Target, a DUF2513 domain-containing protein from Bradyrhizobium: MKRNLDLIRRMMQALEQNSDLNGRSSHSCYASELFELPDHSDDELAYNLMQILDEGWLEGEYVEVSGNFIVKRLTADGHDFIDSTKDPDRWEKAKSMAKTASGESLRFVLEAAKGLARAELAKWMGGMLP

Starting nanobody binder, numbered sequentially along its chain: EVQLVESGGGLVQAGGSLRLSCAASGFTISDKIVYWYRQAPGKEREWVAAITKSGETGYADSVKGRFTISRDNSKNTVYLQMNSLKPEDTAVYYCNVILRHDDGPPERYWGQGTQVTVSS

The predicted pose of the binder on its target:
């Protein structure tokens, strides 16, 4: 198993708590240096961090020749993902919806979580929208 | 010169125990991220266990509850205590560390490995 959706969620939450990732400087690191998640290898963390970079949720890059990362900050889209997946029930629904539609596609899980968050907002604002 | 030397491997019957050592030289192990990996014949190298800079530990599902990683800073050594060994644990075991040199990027270092063979 290479992609780990629950791990990606945990990694995003950990990135939000890292005050050094404030956009003022770049940080060169291995993935395991960025996360204190000892139940996951550096290889698994690195692979899932590449998924996070591919989605544009973290400003940074993978340095292929050395196998490390250069990272700066979470993006606005990255914060929106964290907020939309903070609720465990919403997260589980998003994963289930994506699995039904396309198996375990990362893209579908993430879009489902965003969609569920938007749907909840729409319900709250149903009679009050401008 | 940075070196990692694994030792403590050997032949053991299923259900037995071994303790592997990873002795570091040329640097201090005390605040480093250290991994144990293993590679069985004809298979890719797989992660086994980790000890973080803060000393927290983690394990692959296949060894959780049977293996214990630890660090002895006074001996500049990391250990892997392997209990309840199975034939599936047969592999060459490697330790690995991530180091930073001055202002350069971090680098990963490997030992030469130690053979563990578990007979049924």
């Amino acid at each position: 198993m290479k992609r780990n959706l629950d791990l990606i969620r945990r990694m995003m939450q950990a990135l939000e708590q890292n005050s050094d990732l404030n956009g003022r400087s770049s940080h060169s690191c291995y993935a395991s240096e960025l996360f204190e998640l000892p139940d996951h290898s550096d290889d698994e963390l690195a692979y899932n961090l590449m998924q996070i970079l591919d989605e544009g949720w973290l400003e940074g890059e993978y340095v292929e020749v050395s196998g490390n990362f250069i990272v700066k900050r979470l993006t606005a889209d990255g914060h929106d993902f964290i907020d939309s997946t903070k609720d465990p029930d919403r997260w589980e629904k998003a994963k289930s919806m994506a699995k039904t539609a396309s198996g375990e596609s990362l893209r579908f899980v993430l879009e489902a979580a965003k969609g569920l968050a938007r749907a909840e907002l729409a319900k709250w604002m149903g009679g009050m929208l401008p | 010169e940075v070196q990692l030397v694994e030792s403590g491997g050997g032949l053991v019957q299923a259900g037995g125990s071994l303790r592997l050592s990873c002795a570091a030289s040329g640097f201090t192990i005390s605040d480093k991220i250290v991994y144990w990996y293993r590679q069985a014949p004809g298979k890719e190298r797989e992660w086994v266990a980790a000890i973080t800079k803060s000393g927290e530990t983690g394990y692959a599902d296949s060894v959780k509850g049977r293996f214990t990683i630890s660090r002895d800073n006074s001996k500049n050594t990391v250990y892997l205590q392997m209990n309840s060994l199975k034939p599936e644990d047969t592999a060459v075991y490697y330790c690995n560390v991530i180091l930073r040199h001055d202002d350069g990027p971090p680098e990963r270092y490997w030992g030469q490995g130690t053979q563990v063979t578990v007979s049924s």

All structures here are computed, so every effect on binding is a prediction and not a measurement.

## Variant 1: T52L, E56G

In the binder's CDR2, T52 hydrogen-bonded to target E36 and lay against E36 and P38, while binder E56 sat near the like charge of E36. The variant scored above the starting design, and both changes were kept. L52 retained both packing contacts without the hydrogen bond, and G56 only grazed those residues. Leucine against proline and relief of charge repulsion were both plausible gains, but neither was tested alone.

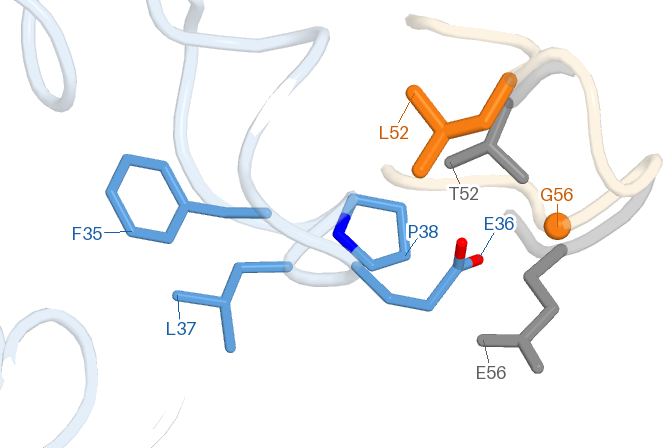
T52L and E56G near target E36 and P38, with old side chains gray, new ones orange and target residues blue. Here and below, any dashes link polar atoms that lie close in one sampled model; the text follows the consensus of the predictions, so the two can differ.

## Variant 2: I33H, Y35R

In CDR1, binder I33 rested against target E33, and binder Y35 hydrogen-bonded to target S32 and contacted D42. This pair scored below the best design so far and was dropped. No reliable binding pose emerged. Arginine might seem suited to the nearby acid, but losing the tyrosine's fit may have outweighed any attraction.

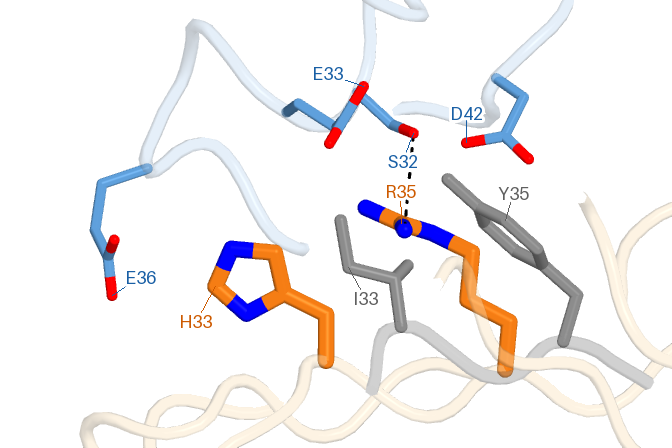
I33H and Y35R with target S32, E33, E36 and D42.

## Variant 3: Y35P, S54K

Binder Y35 reached target S32 and D42, and S54 in CDR2 hydrogen-bonded to target E36. Replacing both was expected to hurt, so neither change was kept. The complex could not be modelled with confidence. Proline could have disturbed the strand carrying position 35, and lysine may have been too long to take over serine's bond.

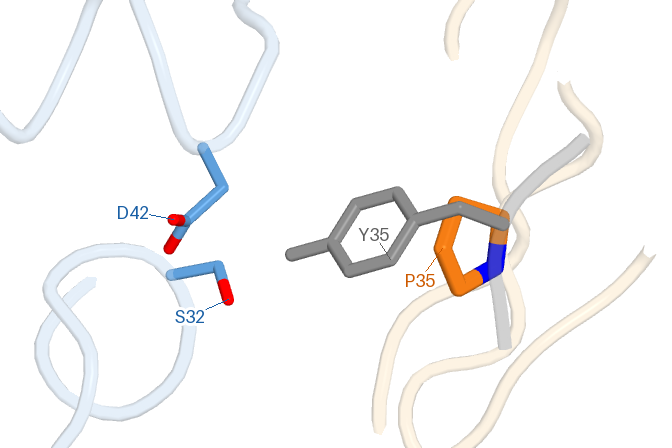
Y35P beside target S32 and D42.

## Variant 4: S54D

This change touched only the binder serine that hydrogen-bonded to target E36. It scored below the best design so far, and serine stayed. D54 placed a carboxylate close to that of E36, so the likely cost was trading a hydrogen-bond donor for a repelling charge.

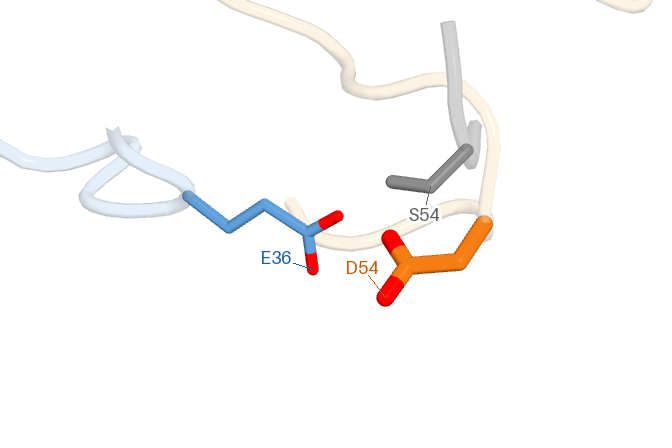
S54D beside target E36.

## Variant 5: R100F

In CDR3, binder R100 formed a salt bridge with target E33 and a hydrogen bond to the backbone of target S28. Phenylalanine was expected to hurt badly and was rejected. The prediction gave no dependable pose, probably because an uncharged ring could supply neither polar interaction.

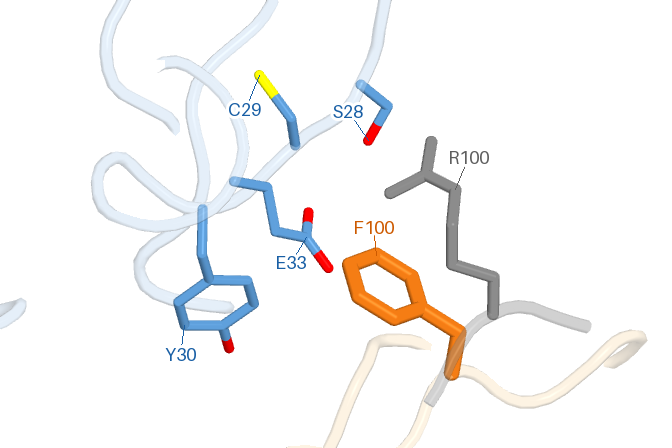
R100F with target S28, C29, Y30 and E33.

## Variant 6: Y35L, S54F

Binder Y35 hydrogen-bonded to target S32 and touched D42, while binder S54 bonded to target E36. The variant scored far below the best design so far and was discarded. Its placement on the target was uncertain. Both changes removed a hydroxyl, suggesting that hydrophobic bulk was a poor substitute at one or both sites.

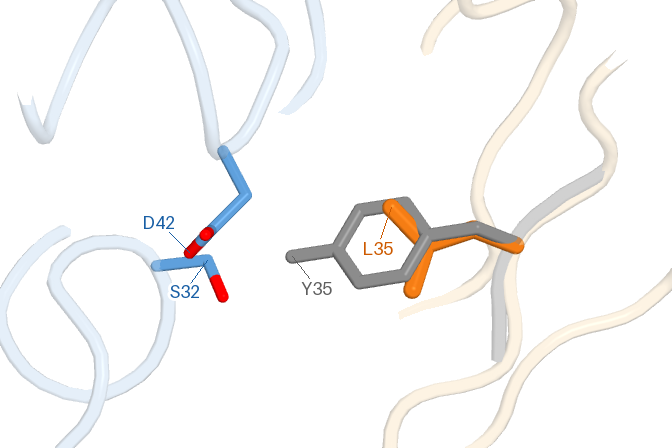
Y35L near target S32 and D42, with the variant overlaid on the earlier design's pose.

## Variant 7: G58A, I98V

Binder G58 in CDR2 lightly brushed target P38 and D39, and I98 in CDR3 lay against target Y30. Together the changes were expected to hurt greatly, and both were dropped. No convincing pose was found. Alanine may have crowded the target loop, or valine may have fallen short of Y30.

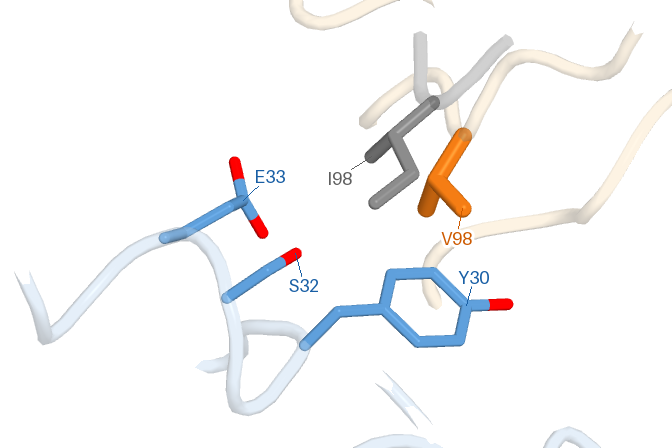
I98V near target Y30, S32 and E33, with the variant laid onto the earlier design's pose.

## Variant 8: L52I, Y59K

In CDR2, binder L52 sat against target E36 and P38, and Y59 made a backbone hydrogen bond to target D39. The variant scored about level with the best design so far and was not adopted. I52 preserved leucine's contacts, while K59 only skimmed P38 and D39. Position 52 appeared to accept either aliphatic isomer, although the two changes could have offset each other.

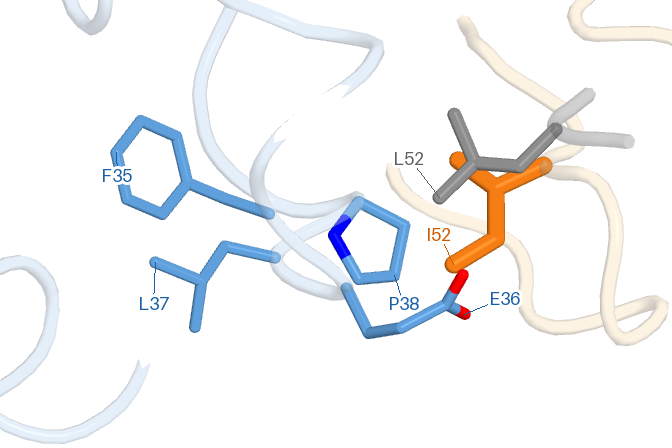
L52I with target F35, E36, L37 and P38.

## Variant 9: P105R

Binder P105 in CDR3 made only glancing contact with target S28 and N68. Arginine was expected to help and was carried forward. R105 had no consistent partner on the target, so the contacts did not explain the gain. Added positive charge near an acidic surface, or altered loop flexibility, may have contributed.

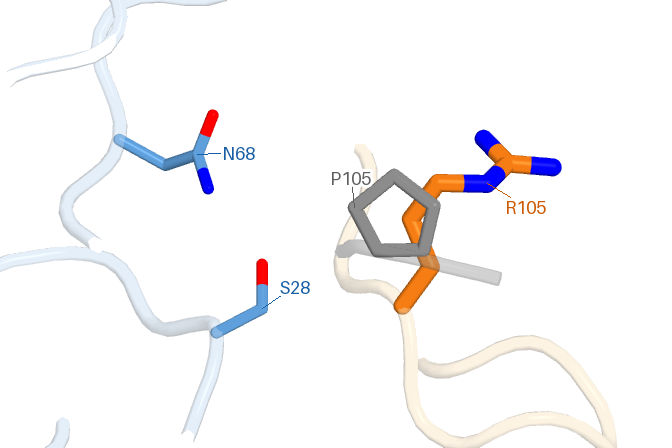
P105R near target S28 and N68.

## Variant 10: P106N

The neighboring binder proline, P106, nestled against target S28, C29, Y30 and N68. This variant fell far below the best design so far, and proline was retained. The model no longer settled on a trustworthy pose. Asparagine probably lost both the ring's close fit and its restraint on the CDR3 backbone.

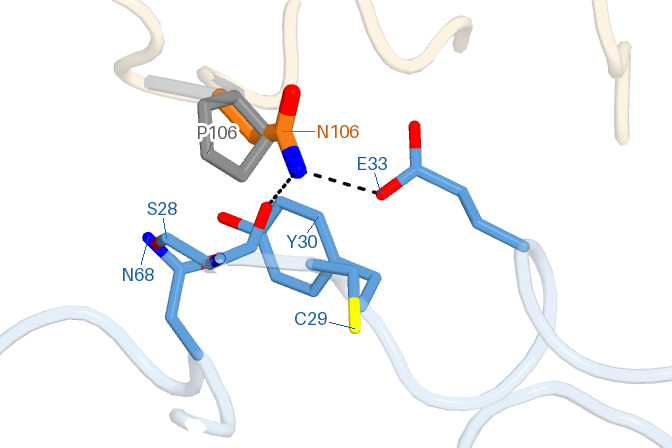
P106N with target S28, C29, Y30, E33 and N68.

## Variant 11: S54N, R108N

Binder S54 hydrogen-bonded to target E36. In CDR3, R108 lay against target Y30 and D42 and formed a salt bridge with the latter. The two asparagines were expected to hurt severely and were not kept. The pose became unreliable. Asparagine lacks arginine's reach and charge, a likely cost at 108, though the change at 54 could also have mattered.

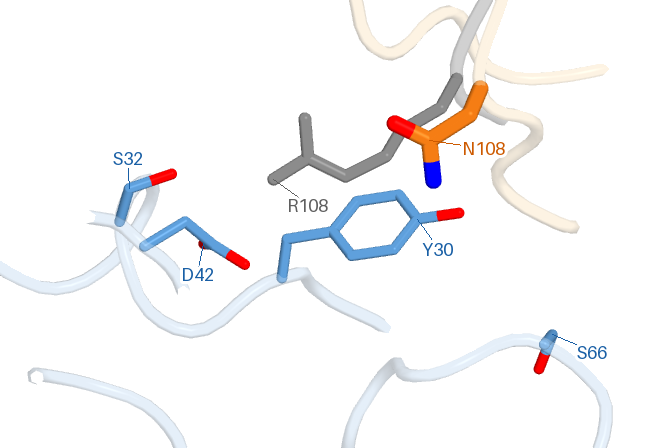
R108N near target Y30, S32, D42 and S66, with the variant superimposed on the earlier design's pose.

## Variant 12: I33S

Binder I33 in CDR1 leaned on target E33. With serine there, the variant scored above the best design so far and replaced it. S33 made no lasting target contact, binder Y35 gained packing against target S32, and binder K53 lost a salt bridge to target E33. The smaller side chain may have let the tyrosine settle closer, outweighing the lost bridge.

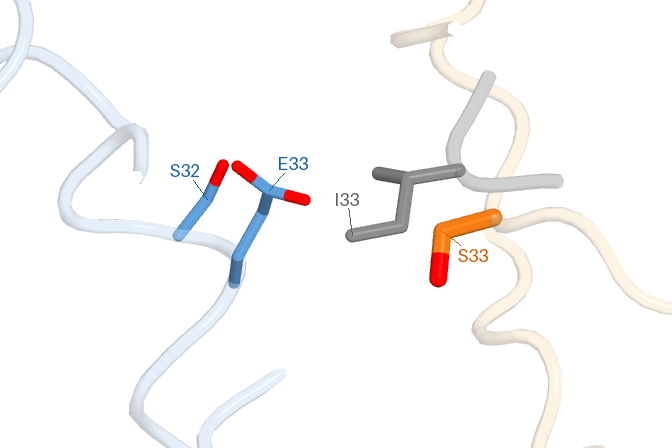
I33S near target S32 and E33.

## Variant 13: A50S, Y59F

In CDR2, binder A50 just reached target P38, and Y59 hydrogen-bonded through its backbone to target D39. The pair was expected to help, and both changes were adopted. S50 and F59 kept those same contacts, while binder R108 lost its packing against target D42. These contacts offered no clear reason for the gain, and neither change could be credited alone.

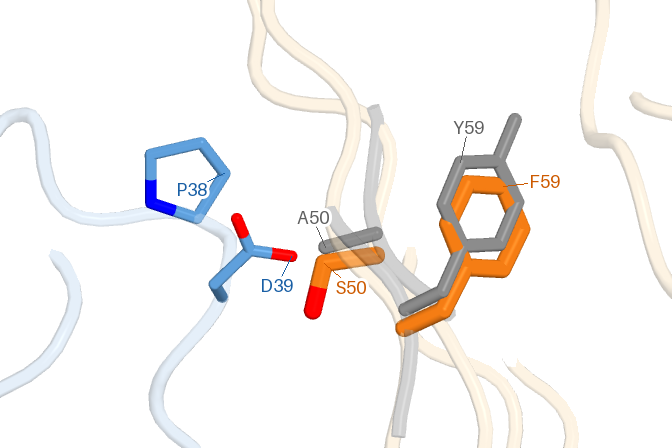
A50S and Y59F with target P38 and D39.

## Variant 14: Y35D

By now binder Y35 both hydrogen-bonded to target S32 and rested against it. Aspartate scored below the best design so far, so tyrosine remained. D35 had no stable contact with the target, although binder R108 regained packing against target D42. Aspartate was probably too short for S32, and its charge ill suited to the acidic surroundings.

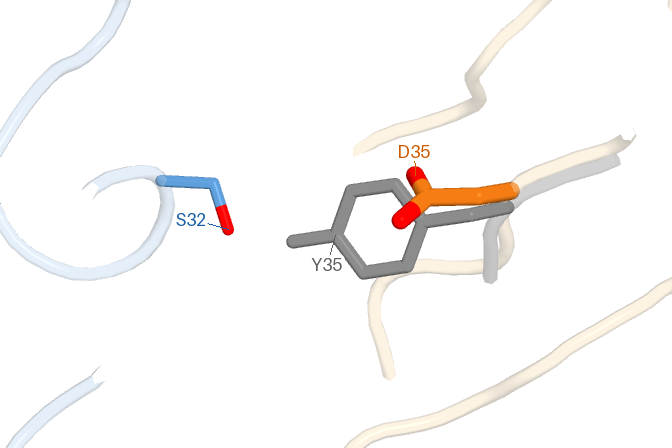
Y35D near target S32.

## Variant 15: L52Q

Binder L52 covered target E36 and P38. Glutamine was expected to hurt substantially and was set aside. No well-defined pose resulted. Although it could in principle bond to E36, its flexible, polar side chain probably matched the proline ring less well than leucine or isoleucine.

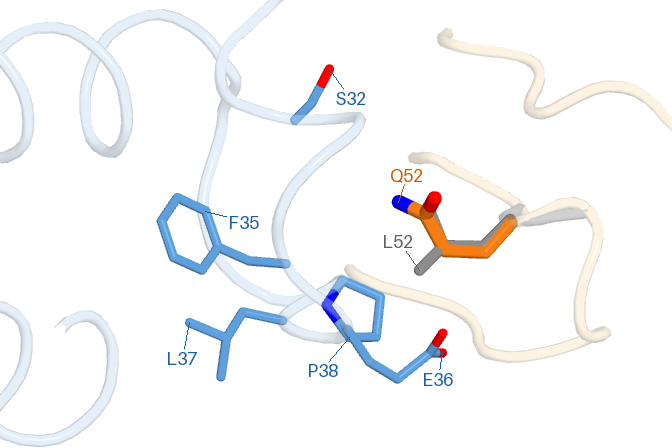
L52Q near target S32, E36 and P38, with the variant overlaid on the earlier design's pose.

## Variant 16: L52Y, G58R

Binder L52 contacted target E36 and P38, while binder G58 grazed target P38 and D39. The variant scored far below the best design so far, and neither change survived. It could not be placed confidently on the target. Either larger side chain may have crowded the loop around P38, despite the acids available to arginine.

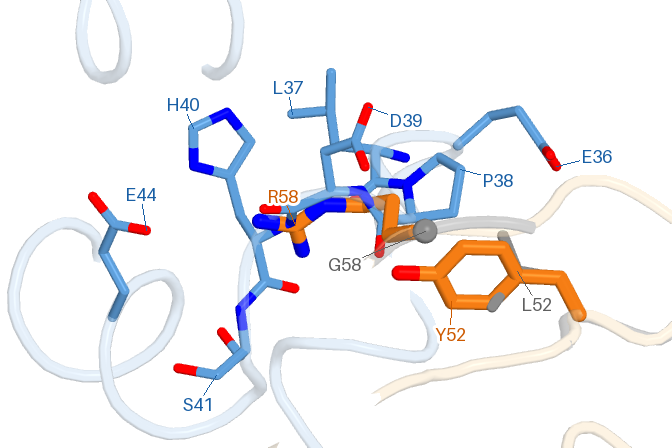
L52Y and G58R along target E36 to S41 and E44, with the variant laid onto the earlier design's pose.

## Variant 17: I98K, E107V

In CDR3, binder I98 lay against target Y30 and E33, and E107 lightly touched target Y30. These changes were expected to hurt heavily and were rejected. K98 contacted Y30 and D42, forming a salt bridge with D42, while V107 still only brushed Y30. Binder R108 gained a bridge to target D43, but binder Y35 lost packing against target S32, and binder P106 against target S28 and C29. The new charge pairs apparently did not compensate for the poorer fit.

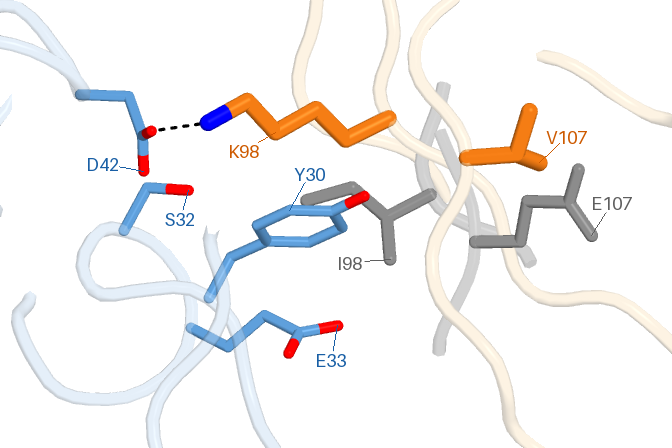
I98K and E107V with target Y30, S32, E33 and D42.

## What this target wants

The best design overall was variant 13, carrying I33S, A50S, T52L, E56G, Y59F and P105R. It scored far above the starting design, with a confidently predicted interface.

Final sequence: EVQLVESGGGLVQAGGSLRLSCAASGFTISDKSVYWYRQAPGKEREWVASILKSGGTGFADSVKGRFTISRDNSKNTVYLQMNSLKPEDTAVYYCNVILRHDDGRPERYWGQGTQVTVSS

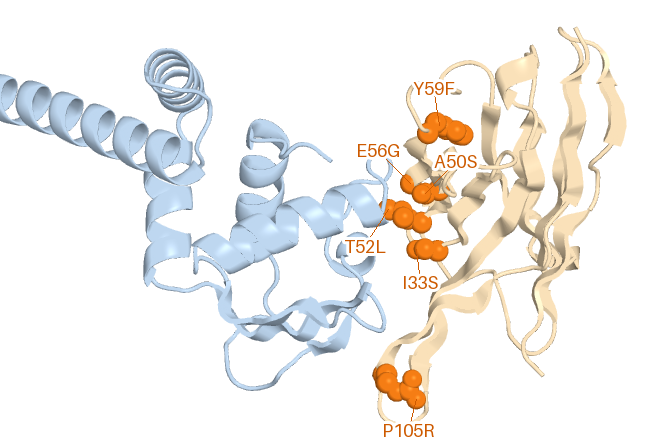
The final complex, with the target pale blue, the binder pale orange and side chains that differ from the start as orange spheres.

The predictions favored a close fit to the target's acidic stretch from S28 to D42. In CDR3, they favored proline at 106 against target S28, C29, Y30 and N68, and arginine at 100 for target E33 and the S28 backbone. Binder I98 against target Y30 and R108 paired with target D42 also appeared worth keeping, though each was changed only alongside another residue.

In CDR1, the models preferred tyrosine at 35 for target S32, with a small serine at 33. In CDR2, they preferred a medium-sized aliphatic residue at 52 against target E36 and P38, and serine at 54 donating a hydrogen bond to E36. The binder's F59 backbone and framework K64 engaged target D39, and framework W47 lay against target D39 to S41, although neither framework position was varied.

The predictions argued against acids at binder 35 or 54, glutamine at 52 and, less certainly, an acid at 56 or anything larger than glycine at 58. Positive charge was no general remedy: it was favored at the peripheral position 105, but not in variants where it displaced a well-fitted interface residue.